Student: What catches my eye on this target is an arginine, set among leucines on one helix with a cluster of prolines close by. The target is a bacterial GCN5-related N-acetyltransferase, and the binder is a small helical protein of 75 residues.
The target sequence: MTVIRRFESGDLLGVLRLCEAEGWPSFPADPPRAMRILTAPGVTTVVAVDDGAVIGFAELFSDGHLQAYLANLVVAADERGSGIGRRLVGEALRLAGGERIDVLSTEEAIGFYRSLPHTDKPGFRIYPFHEGP
The starting binder: SEDFDASKIDPSKLDGVMIIRYVDYMQRLRKTDPEKLEEAIRALEEHGDYPNVLLLLYFVTGDPDYEERYLEAIQ

A model of the two together, with the target as the first chain:
Amino acid sequence: MTVIRRFESGDLLGVLRLCEAEGWPSFPADPPRAMRILTAPGVTTVVAVDDGAVIGFAELFSDGHLQAYLANLVVAADERGSGIGRRLVGEALRLAGGERIDVLSTEEAIGFYRSLPHTDKPGFRIYPFHEGP
Amino acid sequence: SEDFDASKIDPSKLDGVMIIRYVDYMQRLRKTDPEKLEEAIRALEEHGDYPNVLLLLYFVTGDPDYEERYLEAIQ
Repeated sequence: MTVIRRFESGDLLGVLRLCEAEGWPSFPADPPRAMRILTAPGVTTVVAVDDGAVIGFAELFSDGHLQAYLANLVVAADERGSGIGRRLVGEALRLAGGERIDVLSTEEAIGFYRSLPHTDKPGFRIYPFHEGP
Repeated sequence: SEDFDASKIDPSKLDGVMIIRYVDYMQRLRKTDPEKLEEAIRALEEHGDYPNVLLLLYFVTGDPDYEERYLEAIQ
């Protein structure tokens, strides 16, 4: 049975393992920074746990009322297509509050986001002005 | 590698990938060589001022004292 719930500090190892297995190196590279990010004020982090194993997580920024941004959504490759991504996003928004979620999708995840109620919006990733693209 | 020497870890270079591998190795030691596991834990405890060492010790032992110290160290 898969449980979707808030991230707790004891989940960090499972999240690091998942990120490493899925090729997302930034959290495994710096676990203290990952912990600060996942537990920062204004961040709602949820995990999907099955039989004691973290098989997914979502990281959502929210003002608590109107706007949210989905910063990370990771689901174990062998669990994709089972509805866990949808459950993670839904629970994160329910806990965080807000009326809508914006996201910048990878190419691989476009189909997933198109399966949710959405409108397409153009997006940009802007870097600090002293740095080039 | 499958045989990390805990007495020779550079704690300033311990990252999450190494922590994952060390946890896997040390949990295998729990079954195969518990005396070596205890030696590895003691060696790591000499570097208990490093957050990533505290995290590794917490993941291996489940001891909430390591978790508490880790959380304080990264605030």

Tutor: That arginine is the target's Arg17, and the binder's Asp24 forms a salt bridge with it. Nobody has made or tested any of these binders; the structures and the binding effects are all computed. The starting design is our first incumbent, and each round is compared with whichever design holds that place.

Student: Determine whether predicted binding rises after Ile20Gln and Glu67Phe, both on binder helices.

Tutor: No, it is predicted to fall far below the incumbent, which stays. Ile20 lies against the target's Leu16, Arg17 and Glu20, while Glu67 hydrogen-bonds to Ser9. With both changed, the model can't settle how the binder sits. One likely factor is that glutamine is more polar than isoleucine and suits Leu16 less well, but the round doesn't separate the two substitutions.

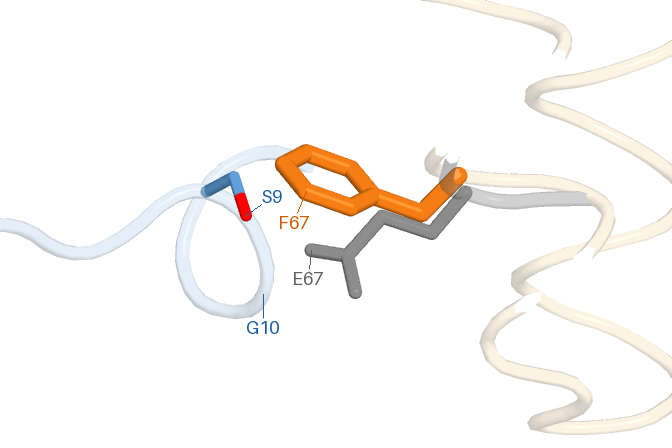
Glu67Phe laid onto the earlier design's pose, with the old side chain gray, the new one orange, and the target's Ser9 and Gly10 blue. Only one of the repeated predictions is pictured each time, with dashes for its possible hydrogen bonds; some don't hold up in repeat predictions, and the text doesn't count them.

Student: Does the variant with Val17Ile and Glu67Phe still hold onto the target as well as before, by the predictions?

Tutor: No, it is predicted to hold on far less well, so the incumbent stays. Val17, on the first helix, only grazes the target's Glu20 and Pro28. Glu67 gives up its hydrogen bond to Ser9, and phenylalanine has no polar group to replace it, which probably hurts. The variant's pose is too uncertain to show new contacts.

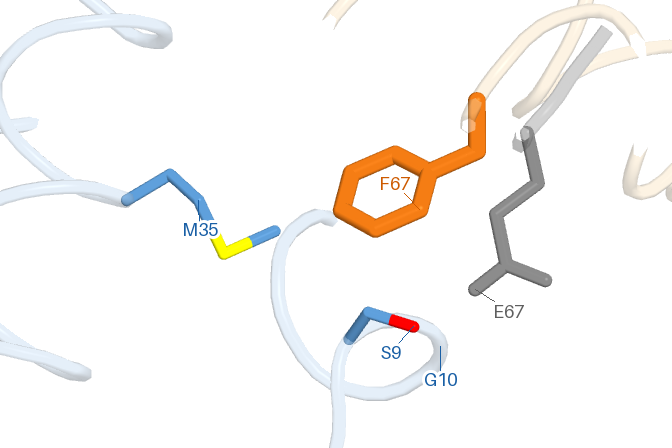
Glu67Phe beside the target's Ser9, Gly10 and Met35.

Student: So if I introduce Ser12Lys, Asp15Asn and Gly16Ala, does predicted binding go down?

Tutor: Yes, it is predicted to drop a long way, and the incumbent is kept. Ser12, in a loop, has no steady contact, and Asp15 lightly touches the target's Pro28, Ala29 and Pro31. Gly16 starts the first helix, where its backbone hydrogen-bonds with the backbone of Pro28. Alanine's extra methyl may crowd that close approach. No reliable pose emerges, and the three substitutions can't be told apart.

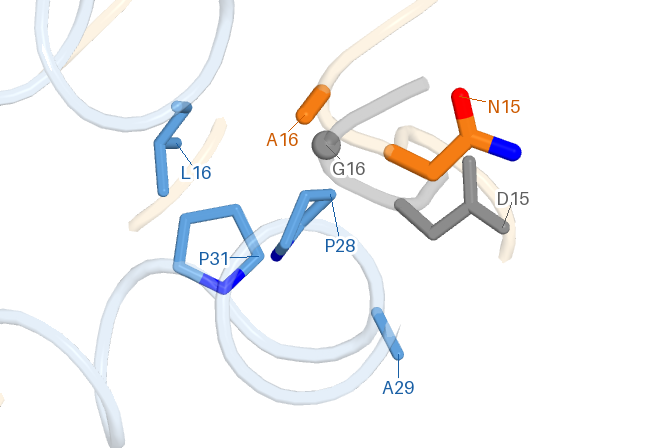
Gly16Ala and Asp15Asn near the target's Leu16, Pro28, Ala29 and Pro31.

Student: I'd be thankful to know whether the variant with Val17Gly, Phe59Trp and Gln75Glu is predicted to lose or gain affinity relative to the incumbent.

Tutor: Neither; its predicted affinity is about the same, and the incumbent stays. On the third helix, Phe59 packs against the target's Leu12 and Leu13, and tryptophan keeps both and reaches Leu16 too. Another large aromatic plausibly serves this greasy patch equally well. Gly17 still grazes Glu20 and Pro28, residue 75 touches nothing steadily either way, and the binder's Glu67 adds a hydrogen bond to the backbone of Gly10.

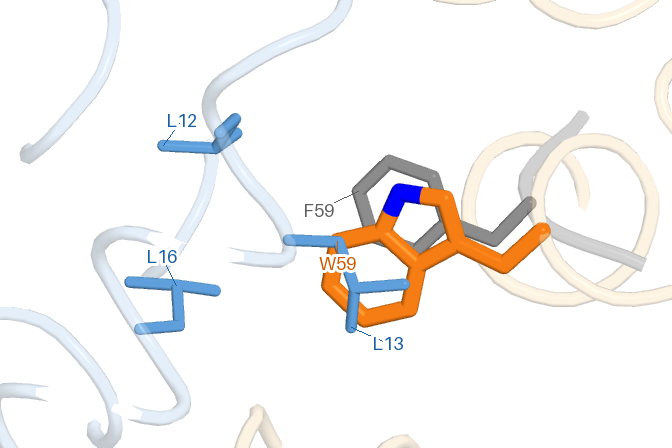
Phe59Trp against the target's Leu12, Leu13 and Leu16.

Student: If the binder carried Leu14Met and Val17Arg, would its predicted binding get stronger?

Tutor: No, it is expected to stay about the same, so the incumbent stays. Residue 14, in a loop, has no steady contact before or after. Arg17 of the binder forms a salt bridge with the target's Glu20, as opposite charges can. Meanwhile the binder's Leu55 loses its packing on Pro31, which may offset the new charge pair.

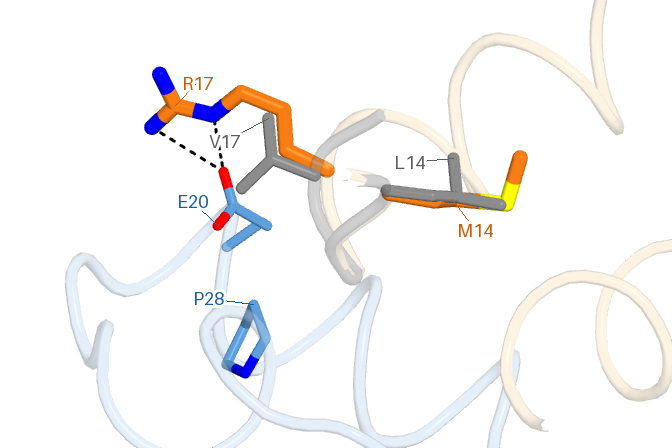
Val17Arg and Leu14Met, with the target's Glu20 and Pro28.

Student: Determine whether predicted binding rises after Tyr58Pro and Leu71Arg.

Tutor: No, it is predicted to fall, and the incumbent stays. Tyr58, on the third helix, rests on the target's Gly10; proline there has no steady contact. Leu71, on the last helix, leaves Met35, and its arginine replacement lies against Ser9 instead. A charged side chain is probably a poorer partner for this greasy methionine. Glu67 and Tyr70 pick up contacts with Gly10 and Leu12, but Ile20 loses Glu20 and Phe59 loses Leu12.

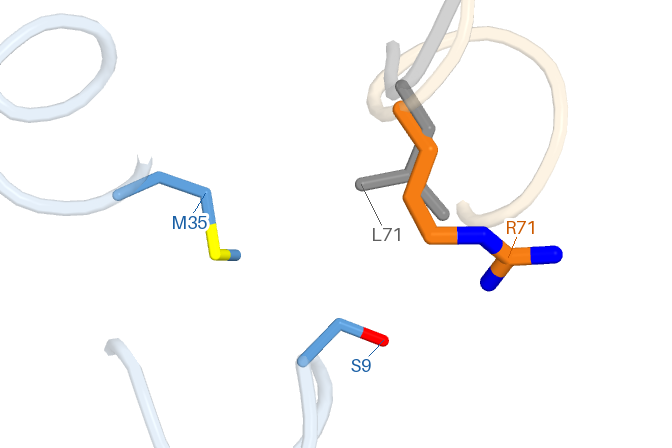
Leu71Arg near the target's Ser9 and Met35.

Student: Does the variant with Asn52Gln, Tyr58Arg and Ala73Tyr still hold onto the target as well as before, in the model?

Tutor: Yes, about as well by prediction, with no change of incumbent. Gln52 keeps Asn52's packing on the target's Pro32, as its similar amide chemistry might allow. Arg58 only brushes Gly10, and residue 73 has no steady contact in either form. Around them, Ile19 gains Pro31, and Pro51 and Leu55 gain Pro32, while Ile20 loses Glu20 and Ile74 loses Pro32.

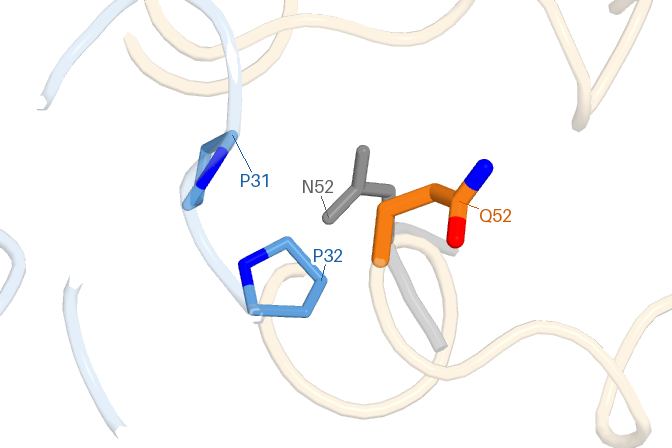
Asn52Gln beside the target's Pro31 and Pro32.

Student: So if I introduce Val23Ile and Gln75His, does predicted binding go down?

Tutor: Yes, it is predicted to drop sharply, and the incumbent stays. Val23, on the first helix, lightly touches the target's Leu13 and Arg17; Gln75, in the end loop, has no steady contact. Isoleucine is only slightly larger than valine, so perhaps there is little room to spare, but the contacts don't really explain so large a loss. The model finds no dependable pose.

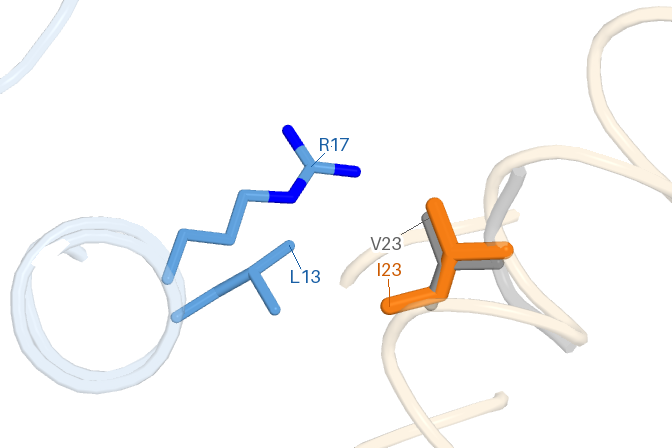
Val23Ile near the target's Leu13 and Arg17.

Student: I'd like to know whether the variant with Ile20Phe and Phe59Val is predicted to lose or gain affinity relative to the incumbent.

Tutor: It is predicted to lose affinity, so the incumbent stays. Ile20 packs on the target's Leu16, Arg17 and Glu20, and Phe59 on Leu12 and Leu13. Valine is much smaller than phenylalanine and probably covers those two leucines less fully. Since the new pose is unreliable and both positions changed, the blame can't be divided.

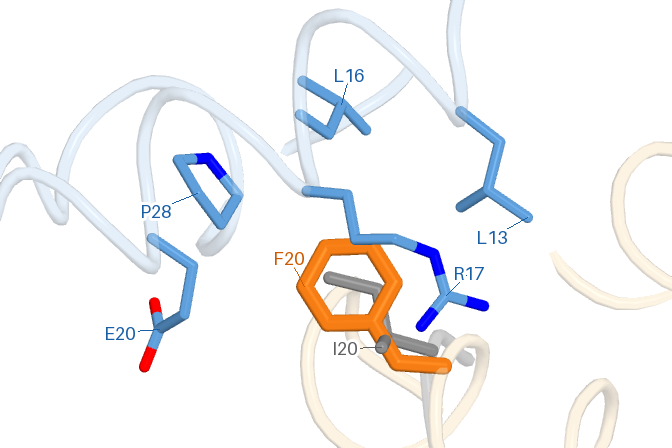
Ile20Phe among the target's Leu13, Leu16, Arg17, Glu20 and Pro28.

Student: If the binder carried Phe59Leu and Ile74His, would its predicted binding get stronger?

Tutor: No, it is expected to weaken, and the incumbent stays. Phe59 has the same two leucines to cover. Ile74, near the end of the last helix, packs on the target's Pro32 and Met35, and its backbone hydrogen-bonds to Arg36. Histidine is more polar than isoleucine, which probably suits that greasy pair less. Again the variant's placement is uncertain, and neither substitution is isolated.

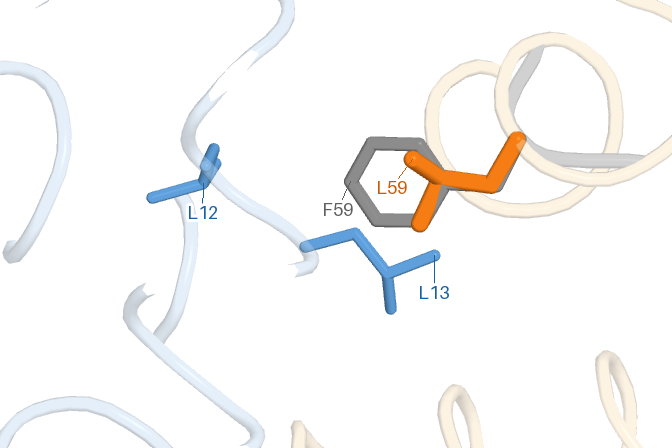
Phe59Leu laid onto the earlier design's pose, with the target's Leu12 and Leu13.

Student: Determine whether predicted binding rises after Glu35Ala, Ala43Ile and Tyr58Phe.

Tutor: Yes, it is predicted to rise, and this variant becomes the incumbent, carrying all three substitutions forward. Residues 35 and 43, on the second helix, have no steady target contact before or after. Phe58 rests on Gly10 just as Tyr58 did, without the hydroxyl. The contacts are unchanged, so they don't explain the gain or say which substitution earns it.

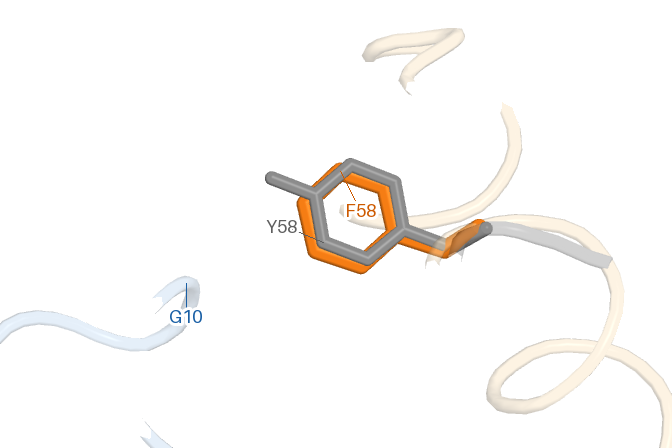
Tyr58Phe against the target's Gly10.

Student: Does the variant with Asp24Leu and Phe58Leu still hold onto the target as well as before, by prediction?

Tutor: No, it is predicted to hold on far less well, and the incumbent stays. Asp24 pairs with the target's Arg17, and leucine has no charge to offer it, a likely cost. Phe58 also trades its ring on Gly10 for a smaller side chain. No trustworthy pose remains, and the two effects are mixed.

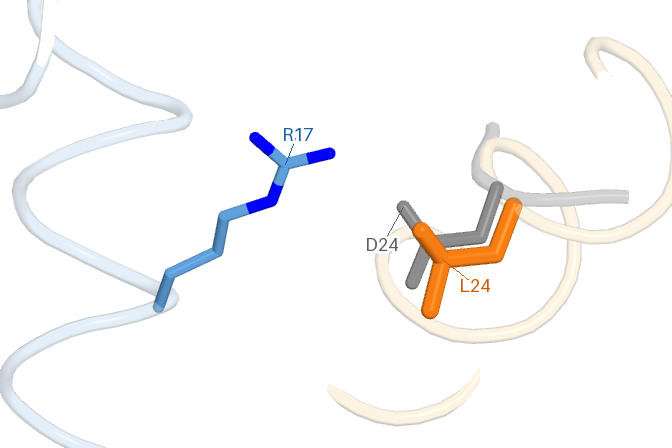
Asp24Leu facing the target's Arg17.

Student: So if I introduce Gly16Ala and Asp24Glu, does predicted binding go down?

Tutor: Yes, it is predicted to drop steeply, leaving the incumbent in place. Glutamate keeps the negative charge that Arg17 favors but is longer than aspartate. Gly16 gains a methyl where its backbone meets that of Pro28, and this added bulk may be part of the trouble. The pose is unclear, so the round can't say how much each contributes.

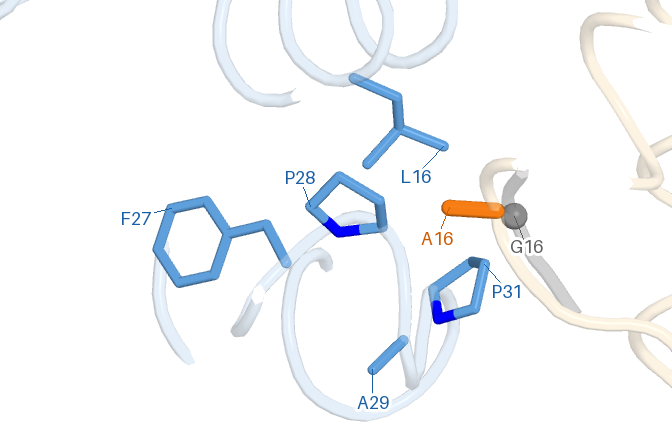
Gly16Ala laid onto the earlier design's pose, near the target's Leu16, Phe27, Pro28, Ala29 and Pro31.

Student: I'd be glad to learn whether the variant with Ile9Leu and Tyr70Phe is predicted to lose or gain affinity relative to the incumbent.

Tutor: It is predicted to gain a great deal, and it becomes the incumbent with both substitutions. Residue 9, in a loop, has no steady contact either way. On the last helix, Tyr70 packs on the target's Pro32 and Met35 and hydrogen-bonds to the backbone of Pro31. Phe70 keeps the packing but loses that bond, while Ile74 newly reaches Arg36. Such changes don't account for so large a gain.

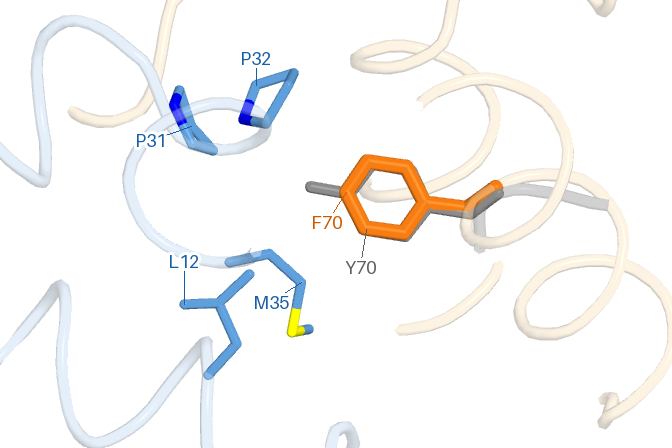
Tyr70Phe with the target's Leu12, Pro31, Pro32 and Met35.

Student: If the binder carried Gly16Phe and Glu67Tyr, would its predicted binding get stronger?

Tutor: No, it is expected to weaken greatly, and the incumbent stays. Gly16 still has its backbone bond with Pro28, and a bulky ring probably can't fit so close to the target. Glu67, bonded to Ser9, gives up its charge for a larger aromatic. The model offers no firm pose, and the two substitutions remain entangled.

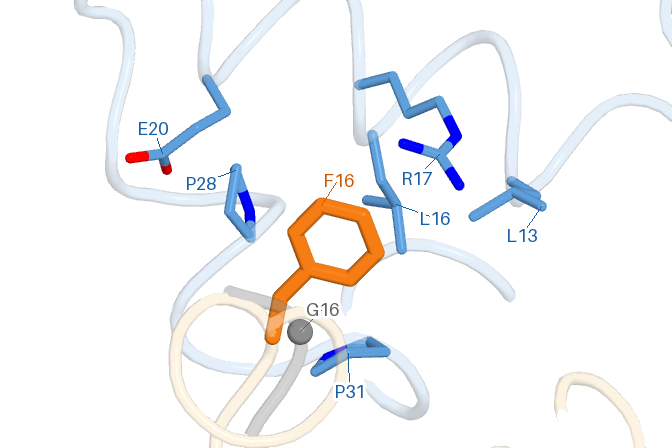
Gly16Phe among the target's Leu13, Leu16, Arg17, Glu20, Pro28 and Pro31.

Student: Determine whether predicted binding rises after Gln27Glu and Asn52Gln.

Tutor: Yes, it is predicted to rise, and this variant becomes the incumbent with both substitutions. Residue 27, on the first helix, has no steady contact before or after. Asn52 packs on the target's Pro31 and Pro32, whereas Gln52 only grazes Pro32. Elsewhere, Ile19 gains Pro31, Val23 gains Leu13 and Phe58 gains Ser9, while Leu55 loses Pro31 and Leu71 loses Met35. That mixed exchange doesn't clearly explain the gain.

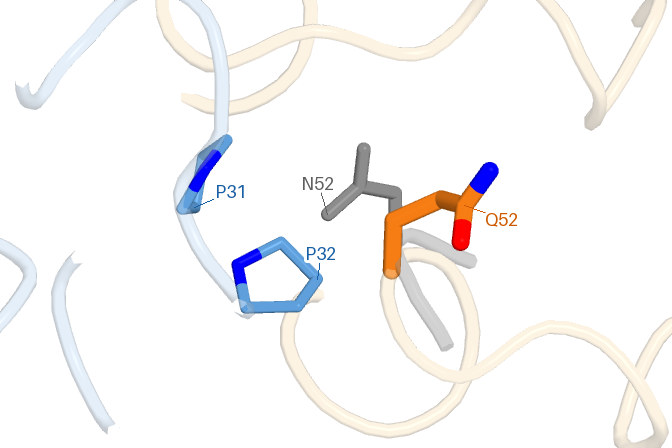
Asn52Gln beside the target's Pro31 and Pro32.

Student: Which design stands at the end?

Tutor: The last incumbent, which is predicted to bind far better than the starting design. It carries Ile9Leu, Gln27Glu, Glu35Ala, Ala43Ile, Asn52Gln, Tyr58Phe and Tyr70Phe.
The final binder: SEDFDASKLDPSKLDGVMIIRYVDYMERLRKTDPAKLEEAIRILEEHGDYPQVLLLLFFVTGDPDYEERFLEAIQ

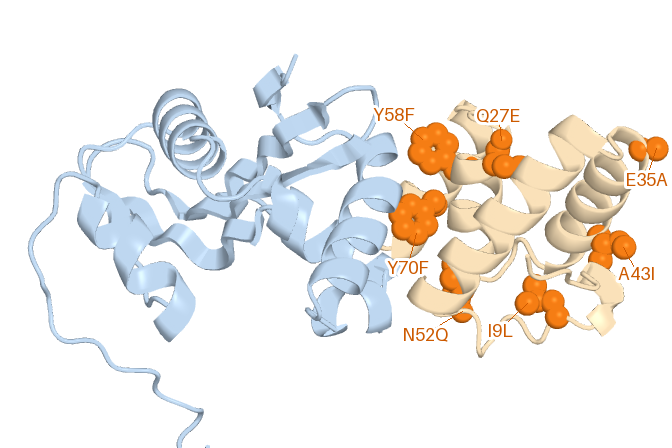
The whole final complex, target pale blue and binder pale orange, with the side chains that differ from the start as orange spheres.

Student: So what does this target want from a binder?

Tutor: The predictions favor a glycine at binder position 16, where the backbone meets Pro28; alanine and phenylalanine both came with large predicted losses. They favor aspartate at 24 for Arg17, and glutamate at 67 for Ser9. Position 20 seems to want isoleucine, since glutamine and phenylalanine both accompanied losses.

For the target's leucines, position 59 favors a large aromatic: tryptophan held steady, while valine and leucine came with losses. Position 58 does well as phenylalanine over Gly10 and Ser9, and position 70 as phenylalanine on Pro32 and Met35. Isoleucine at 74 fits that same greasy end.

Student: And what should I avoid?

Tutor: Bulk at 16, lost charge at 24 or 67, and small side chains at 59. Be wary of proline at 58, arginine at 71, histidine at 74 and even isoleucine at 23. Position 17 is more forgiving, as glycine and arginine both left predicted binding about level. Every round changed at least two residues, so these are leanings, not isolated effects.